Shaping a nanobody against a viral glutaredoxin-domain protein

A phenylalanine near the target's C-terminus stands out at this site, because a run of neighbouring residues in the nanobody's CDR3 loop gathers around it. The target is a glutaredoxin domain-containing protein from Caudoviricetes, the tailed viruses. Every structure here is a computer model, and every effect on binding is predicted from those models rather than measured.

The target sequence: MSYLVYGKENCKFCTAAKNLLDAKGKKYTYKQIGVDTTKEELLEFCQEFGVIPRTVPQIFCDSFGEMDYIGGFEELEKAIKFDI

The starting nanobody: QVQLQESGGGLVQAGGSLRLSCAASGHTSDIRAMGWFRQAPGKEREFVGAIRWSSGSTSYADSVKDRFTISRDNAKNTVYLEMNNLKPEDTAVYYCAALSGKQRLFYVPEFYNYWGQGTQVTVSS

Modelled complex:
Amino acid sequence: MSYLVYGKENCKFCTAAKNLLDAKGKKYTYKQIGVDTTKEELLEFCQEFGVIPRTVPQIFCDSFGEMDYIGGFEELEKAIKFDI
Amino acid sequence: QVQLQESGGGLVQAGGSLRLSCAASGHTSDIRAMGWFRQAPGKEREFVGAIRWSSGSTSYADSVKDRFTISRDNAKNTVYLEMNNLKPEDTAVYYCAALSGKQRLFYVPEFYNYWGQGTQVTVSS
Repeated sequence: MSYLVYGKENCKFCTAAKNLLDAKGKKYTYKQIGVDTTKEELLEFCQEFGVIPRTVPQIFCDSFGEMDYIGGFEELEKAIKFDI
Repeated sequence: QVQLQESGGGLVQAGGSLRLSCAASGHTSDIRAMGWFRQAPGKEREFVGAIRWSSGSTSYADSVKDRFTISRDNAKNTVYLEMNNLKPEDTAVYYCAALSGKQRLFYVPEFYNYWGQGTQVTVSS
């Protein structure tokens, strides 16, 4: 199980998401918009999931061989409670 | 508004088989995935398996992989759980759930929008 986090610099919840994943020992990839990817690339990726990325972070999980959308930091907190 | 109704539960001997059904009605066009969860007495609700609506791809918890199969009947908006080689530890109330709106992580019960009432499966030794 591996997480994918899209964020930006000076983003409180992006930092909180990374800290939560680190504290739980979870593998993740962080992509900074404007450095590692563009807003346009994020929009295209999110369209595959029926998501319009209006905020950061945007968090995904590769579980059971497929990528699924989690949401932002609040949704990540909920998902980690059910870590299987 | 989506309504879900499970059926097909009952008592079965260990090593036996059972097929559960989940009929979806109402505003079913927005469904992105259907999941099966189960809850044994004194335990938390756990993920069993799910089917993604558009692709038809299925995923299973390790404890039931290779014994349980999820399928669907597109014409009837019905999802099935075929359970084979049943064990006493499979005894639980089985719930059908629907995830609507957008494709989200499917093993987390809190992400599912609609839930059935559950059907009891009891596996005797």

Numbering runs sequentially along each chain, not by an antibody scheme, which makes that phenylalanine Phe82. The target also offers the nonpolar Ile70 and Ala79, the rings of Phe49, Phe64 and Tyr69, and an acidic pair, Glu66 and Asp68. Each round alters the running best, initially the starting nanobody.

1. The binder's Leu105 rests against target Cys61, Asp68 and Ile70, and shares a backbone hydrogen bond with Tyr69. Is L105V a favourable substitution? No, it is predicted to be unfavourable. The variant has no reliable modelled placement, so we can only infer that valine, shorter and branched nearer the backbone, fills this spot less well.

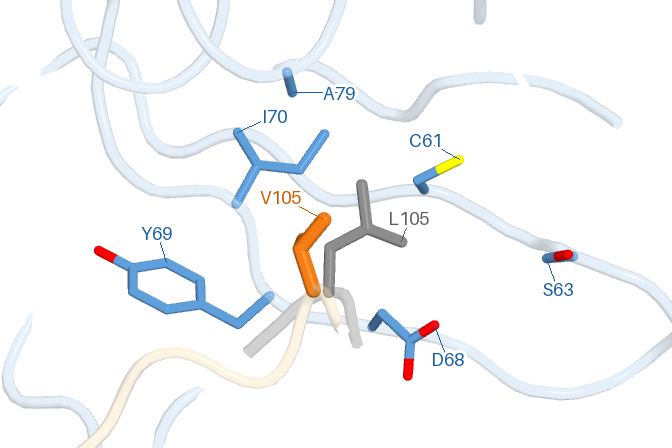
L105V near target Cys61, Asp68, Tyr69 and Ile70, with the old side chain gray, the new one orange and target residues blue. In every panel, a dashed line is a polar contact in that particular model; a bond that most other predictions lack is treated as absent in the text.

2. The binder's Lys102 lies against target Tyr69, while its Arg104 hydrogen-bonds to the backbone of target Ile70. Does a variant with K102W and R104L bind more tightly than the running best? No, less tightly, by prediction. Its contacts are uncertain. Tryptophan may be too bulky, or leucine may forfeit arginine's hydrogen bond, but this round cannot separate the two.

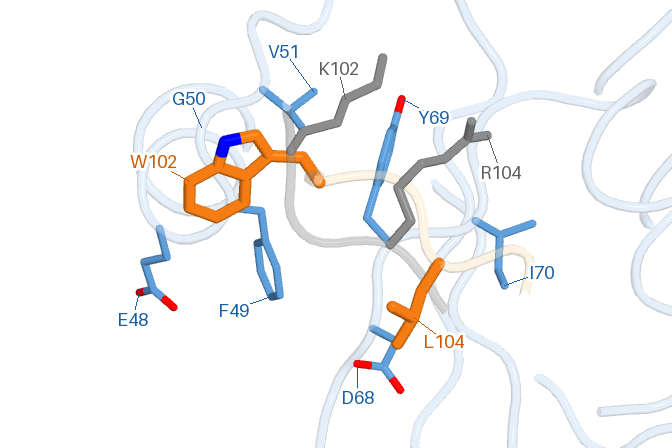
K102W and R104L beside target Phe49, Val51, Tyr69 and Ile70.

3. The binder's Phe106 meets target Phe64. If the F106W variant were built, would it beat the running best? Probably not; it is expected to fall short. No trustworthy structure explains why, though the larger ring may be hard to accommodate beside this target loop.

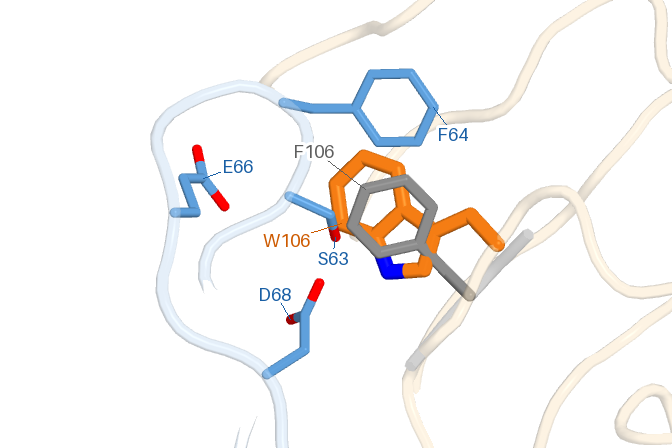
F106W with target Ser63, Phe64, Glu66 and Asp68.

4. R104K keeps the charge of the binder arginine that bonds to the backbone of target Ile70. Does it undermine what the running best does well? Yes, predicted binding suffers. The new contacts are unresolved, but charge alone seems insufficient: arginine's reach and its flat, hydrogen-donating tip probably matter.

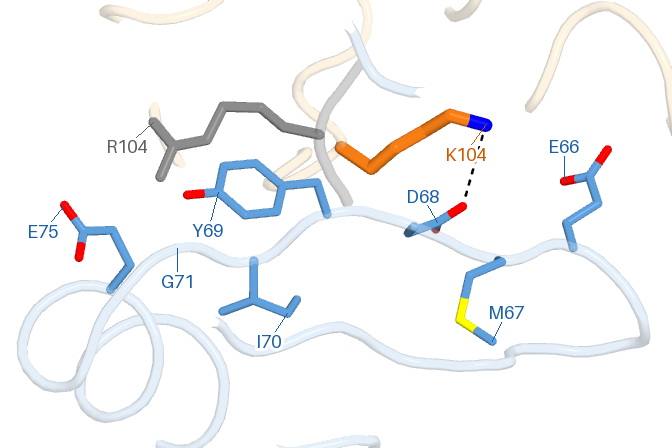
R104K near target Asp68, Tyr69, Ile70 and Gly71.

5. The binder's Gln103 lies against target Phe49 and hydrogen-bonds to Asp68 and the backbones of Phe49 and Met67. Its Tyr107 touches target Met1, Phe82 and Ile84, and its Glu110 also touches Phe82. Do Q103R, Y107F and E110D together raise binding? They do, by a large predicted margin, and this variant becomes the running best. Arg103 forms a salt bridge with target Asp68 and adds a backbone bond to Tyr69. Phe107 sits among target Met1, Phe64 and Phe82, Asp110 only grazes target Lys78, and the binder's Phe111 gains contact with target Ile70. A positive charge beside an acid and a less polar ring among nonpolar neighbours both make sense, but no single substitution can claim the gain.

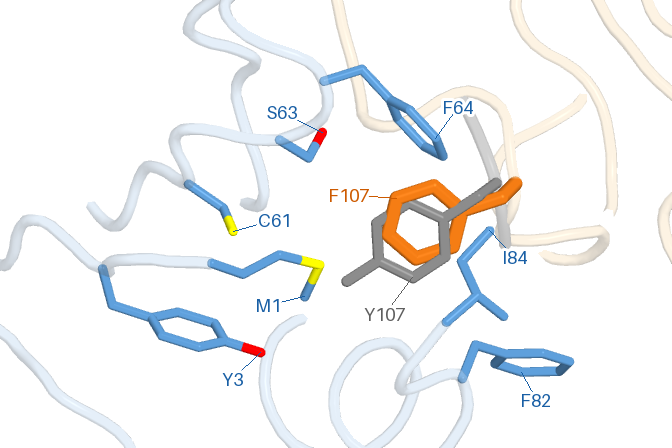
Y107F among target Met1, Phe64, Phe82 and Ile84.

6. The binder's Arg32 skims target Glu48, Phe49 and Gly50, while its Arg52 forms salt bridges with target Glu66 and Asp68. Do R32E and R52K compromise binding? Yes, the prediction is that they do. Glu32 makes no lasting contact. Lys52 keeps the salt bridges, but the binder's Ser57 loses its hydrogen bond to target Glu66, and its Phe107 leaves target Phe64. Lysine may organise this region less well, or the new acid may repel target Glu48.

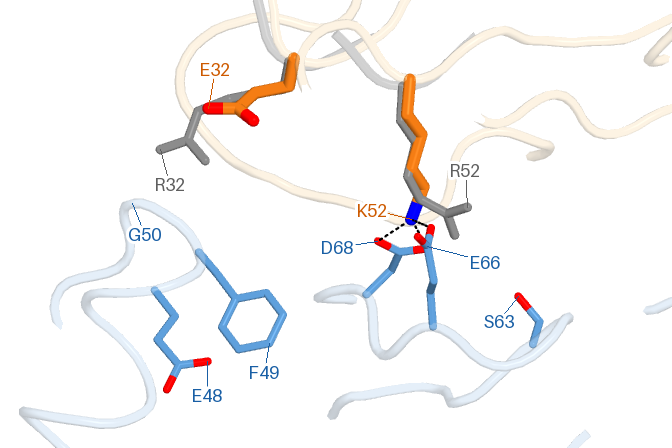
R52K and R32E with target Glu48, Phe49, Glu66 and Asp68.

7. The binder's Ser55 brushes target Glu66, its Phe106 meets target Phe64, and its Pro109 leans on target Phe82. Could we call S55G, F106L and P109A a favourable combination? No, it is computed to be strongly unfavourable. None of the new residues holds a steady contact, and the binder's Phe111 parts from target Ala79. Shrinking several side chains together may remove too much support, though the blame cannot be divided from this round alone.

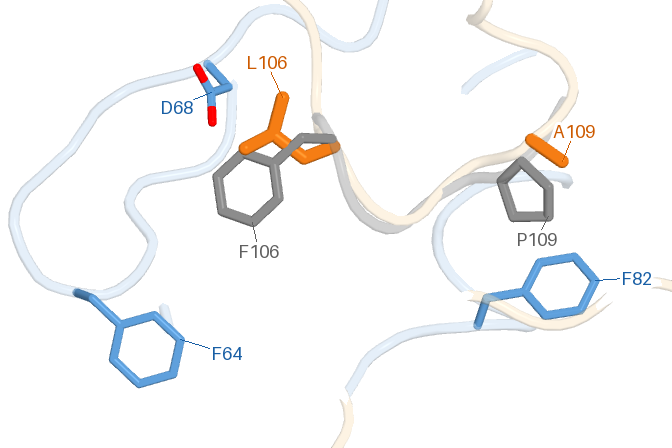
F106L and P109A with target Phe64, Asp68 and Phe82.

8. The binder's Phe111 covers target Ile70, Glu75 and Ala79. Does the F111E variant hold the target more tightly than the running best? No, far less tightly in the prediction. Glu111 finds no stable partner and the nanobody shifts. Its Lys102 leaves target Val51 and Tyr69, and its Arg103 loses the backbone bond to target Phe49, although its Phe107 now reaches target Ala79. The ring probably anchors the loop, whereas a carboxylate suits neither nonpolar surface nor a neighbouring glutamate.

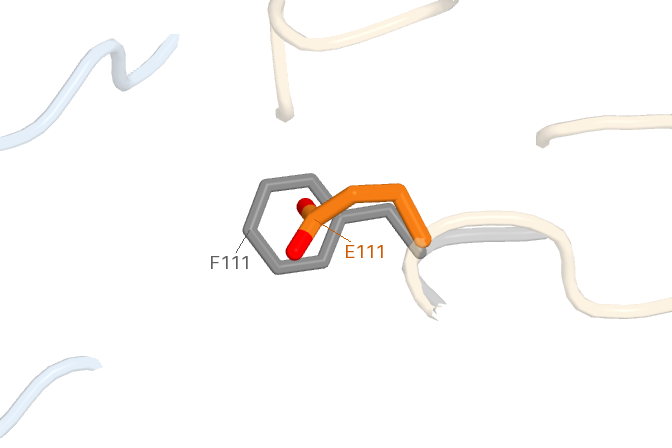
F111E, with the previous binder overlaid on the new pose.

9. The binder's Arg103 ties together target Phe49, Met67, Asp68 and Tyr69, and its Val108 nestles against target Ala79 and Phe82. Would a nanobody built with R103L and V108I beat the running best? Probably not; it is predicted to fall far short. No dependable arrangement emerges. Leucine cannot offer arginine's charge, and isoleucine may crowd a space that fits valine, so either could contribute.

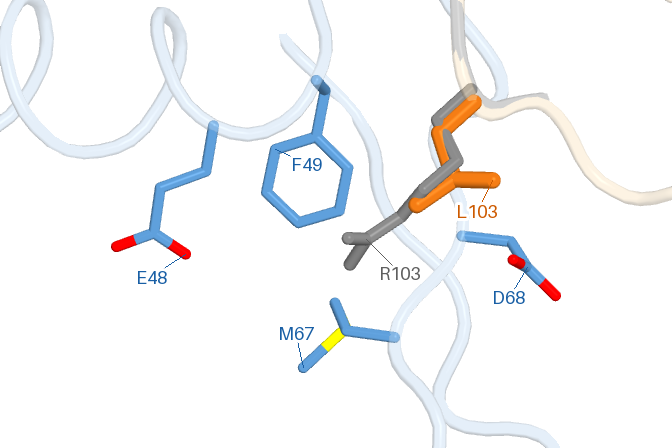
R103L beside target Glu48, Phe49, Met67 and Asp68.

10. The binder's Arg52 and Arg103 both pair with target Asp68, the former also with target Glu66. Do R52K and R103G undermine the running best? Yes, severely, according to the prediction. The contacts cannot be read with confidence. Glycine removes a side chain and may loosen a backbone that bonds to the target, but its effect is not isolated from that of R52K.

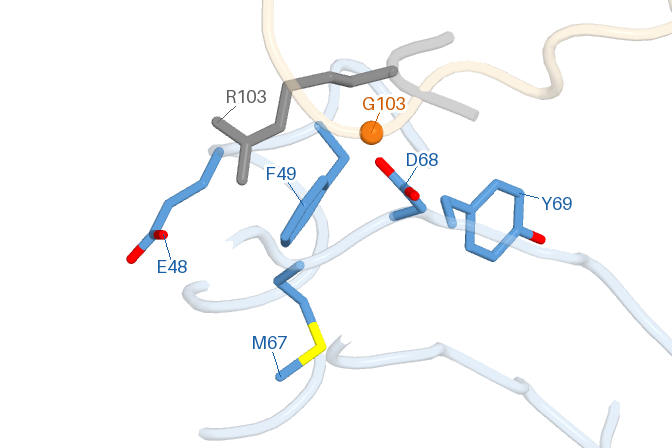
R103G near target Phe49, Met67, Asp68 and Tyr69.

11. The binder's Arg32 lightly touches the target around Phe49, its Phe107 contacts target Met1, Phe64 and Phe82, and its Phe111 covers target Ile70, Glu75 and Ala79. Do R32Y, F107L and F111W raise binding? They don't; they lower predicted binding. Tyr32 has no steady partner, Leu107 retains only target Phe82, and Trp111 keeps the old ring's neighbours. The binder's Val108 and Asp110 engage target Lys78, the latter by a salt bridge, but its Leu105 loses target Ile70. Thinner nonpolar contact plausibly outweighs the additions.

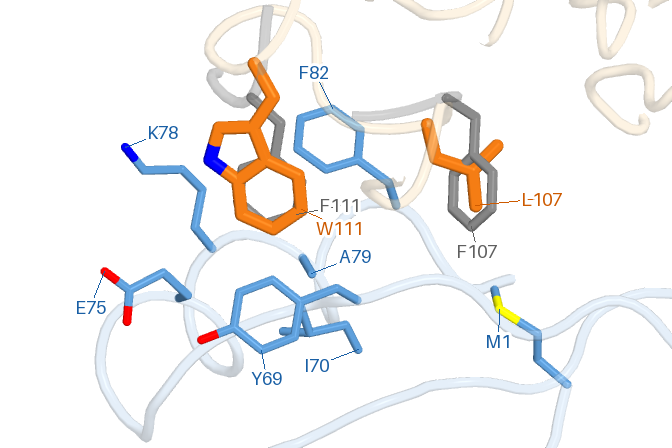
F111W and F107L with target Met1, Ile70, Glu75, Ala79 and Phe82.

12. Return to the binder's Phe106, against target Phe64. Does F106L on its own compromise binding? No, it is a predicted improvement, and it joins the running best. Leu106 merely brushes target Asp68, while the binder's framework residue Phe47 now meets target Phe64. A smaller side chain may let the surfaces settle together, which also fits tryptophan's poor showing. The loss in round 7 therefore probably involves S55G, P109A or their combination with this leucine.

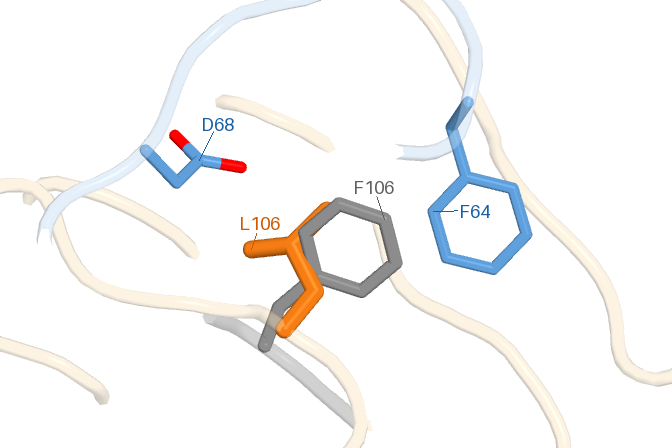
F106L with target Phe64 and Asp68.

13. The binder's Phe107 touches target Met1, Phe64 and Phe82, and its Val108 touches target Ala79 and Phe82. Are F107L and V108L favourable together? No, they are predicted to be very unfavourable. Leu107 is left with only target Ile84, while Leu108 spreads onto target Lys78 and Ile84 as well. The binder's Leu105 also reaches target Ile84, but its Phe111 loses target Ala79. The larger Leu108 may displace its neighbours, and the missing ring may add to the cost.

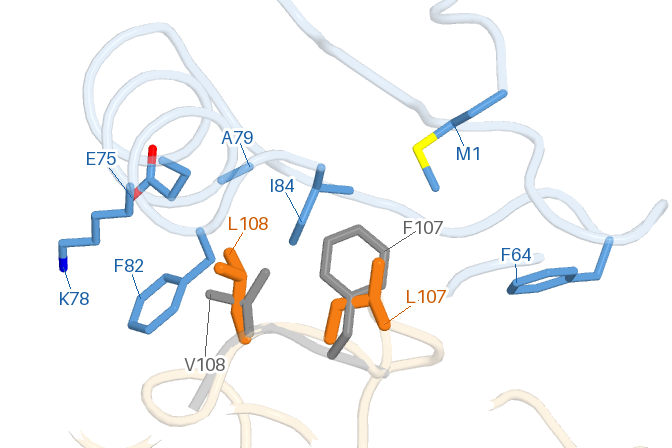
F107L and V108L among target Met1, Lys78, Ala79, Phe82 and Ile84.

14. The binder's Ser59 lies against target Phe64, and its Lys102 against target Val51 and Tyr69. Does a variant with S59G and K102V bind more tightly? Yes, in the prediction, and it becomes the running best. Gly59 scarcely reaches target Phe64, and Val102 keeps target Tyr69. The binder's Arg52 gains hydrogen bonds to the backbones of target Ser63 and Phe64, and its Ser55 bonds to target Glu66, though its Leu105 leaves target Asp68. Trimming bulk may let CDR2 sit closer, but neither substitution is tested alone.

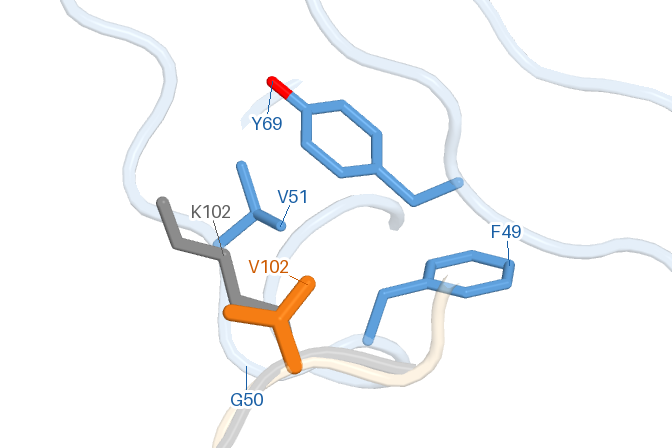
K102V near target Phe49, Gly50, Val51 and Tyr69.

15. The binder's Arg103 now rests on target Phe49 and makes backbone bonds with it and Tyr69, without the earlier salt bridge. Its Phe107 contacts target Met1, Phe82 and Ile84, and its Pro109 shares Phe82. Would a variant with R103K, F107W and P109N beat the running best? Probably not; they are predicted to be about even. Lys103 keeps those contacts, adding salt bridges to target Glu66 and Asp68 and a bond to the Met67 backbone. Trp107 touches target Met1, Ser63, Phe64 and Ile84 and bonds to the Ala79 backbone, while the binder's Asp110 pairs with target Lys78. Yet neither Trp107 nor Asn109 holds target Phe82, and the binder's Phe111 loses target Ala79. Polar gains may just offset nonpolar losses, and the running best stands.

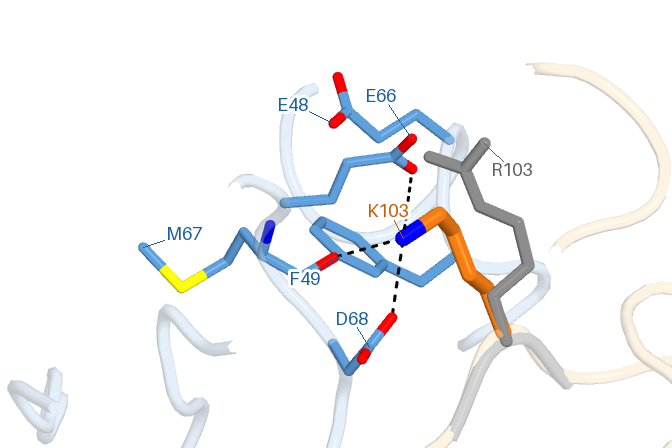
R103K beside target Phe49, Glu66, Met67 and Asp68.

16. The binder's Arg52 grips target Glu66, Asp68 and the nearby backbone. Its Leu105 touches target Cys61 and Ile70 and bonds to Tyr69, and its Phe111 covers target Ile70, Glu75 and Ala79. Do R52G, L105S and F111W undermine this arrangement? Yes, predicted binding drops sharply, with no credible placement to inspect. Removing a charged anchor and putting polar serine on nonpolar surface are likely costs, while tryptophan's share is unknown.

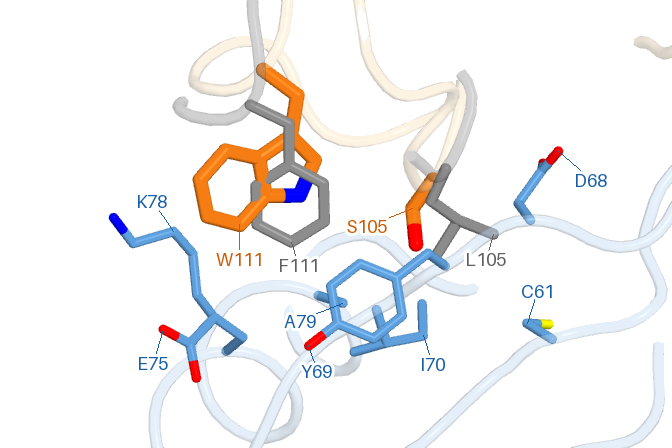
L105S and F111W with target Cys61, Tyr69, Ile70, Glu75 and Ala79.

The best design overall comes from round 14 and carries S59G, K102V, Q103R, F106L, Y107F and E110D. Its interface is modelled with confidence, and it is predicted to bind far better than the starting nanobody.

Its sequence: QVQLQESGGGLVQAGGSLRLSCAASGHTSDIRAMGWFRQAPGKEREFVGAIRWSSGSTGYADSVKDRFTISRDNAKNTVYLEMNNLKPEDTAVYYCAALSGVRRLLFVPDFYNYWGQGTQVTVSS

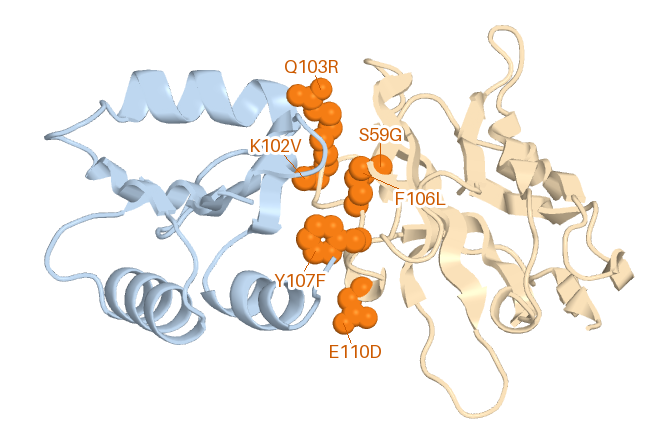
The whole final complex, with the target pale blue, the binder pale orange and side chains that differ from the start as orange spheres.

What, then, does this target want from a binder? The predictions favour a closely fitted nonpolar face on CDR3. That means leucine at 105 against target Cys61 and Ile70, phenylalanine at 111 over target Ile70 and Ala79, and an aromatic ring at 107 with valine at 108 and proline at 109 around target Phe82.

They also favour positive side chains along the target's acidic stretch: arginine at binder position 52 for target Glu66 and Asp68, arginine or perhaps lysine at 103 with its backbone bonds intact, and arginine rather than lysine at 104. Smaller residues suit the margins, with leucine at binder position 106 and, as a pair, glycine at 59 and valine at 102.

The predictions argue against an acid at binder position 111, a shortened side chain at 105 and tryptophan at 106. Less certainly, since these substitutions come only in combinations, they discourage leucine at 107, extra bulk at 108, and stripping the charge from 52 or 103.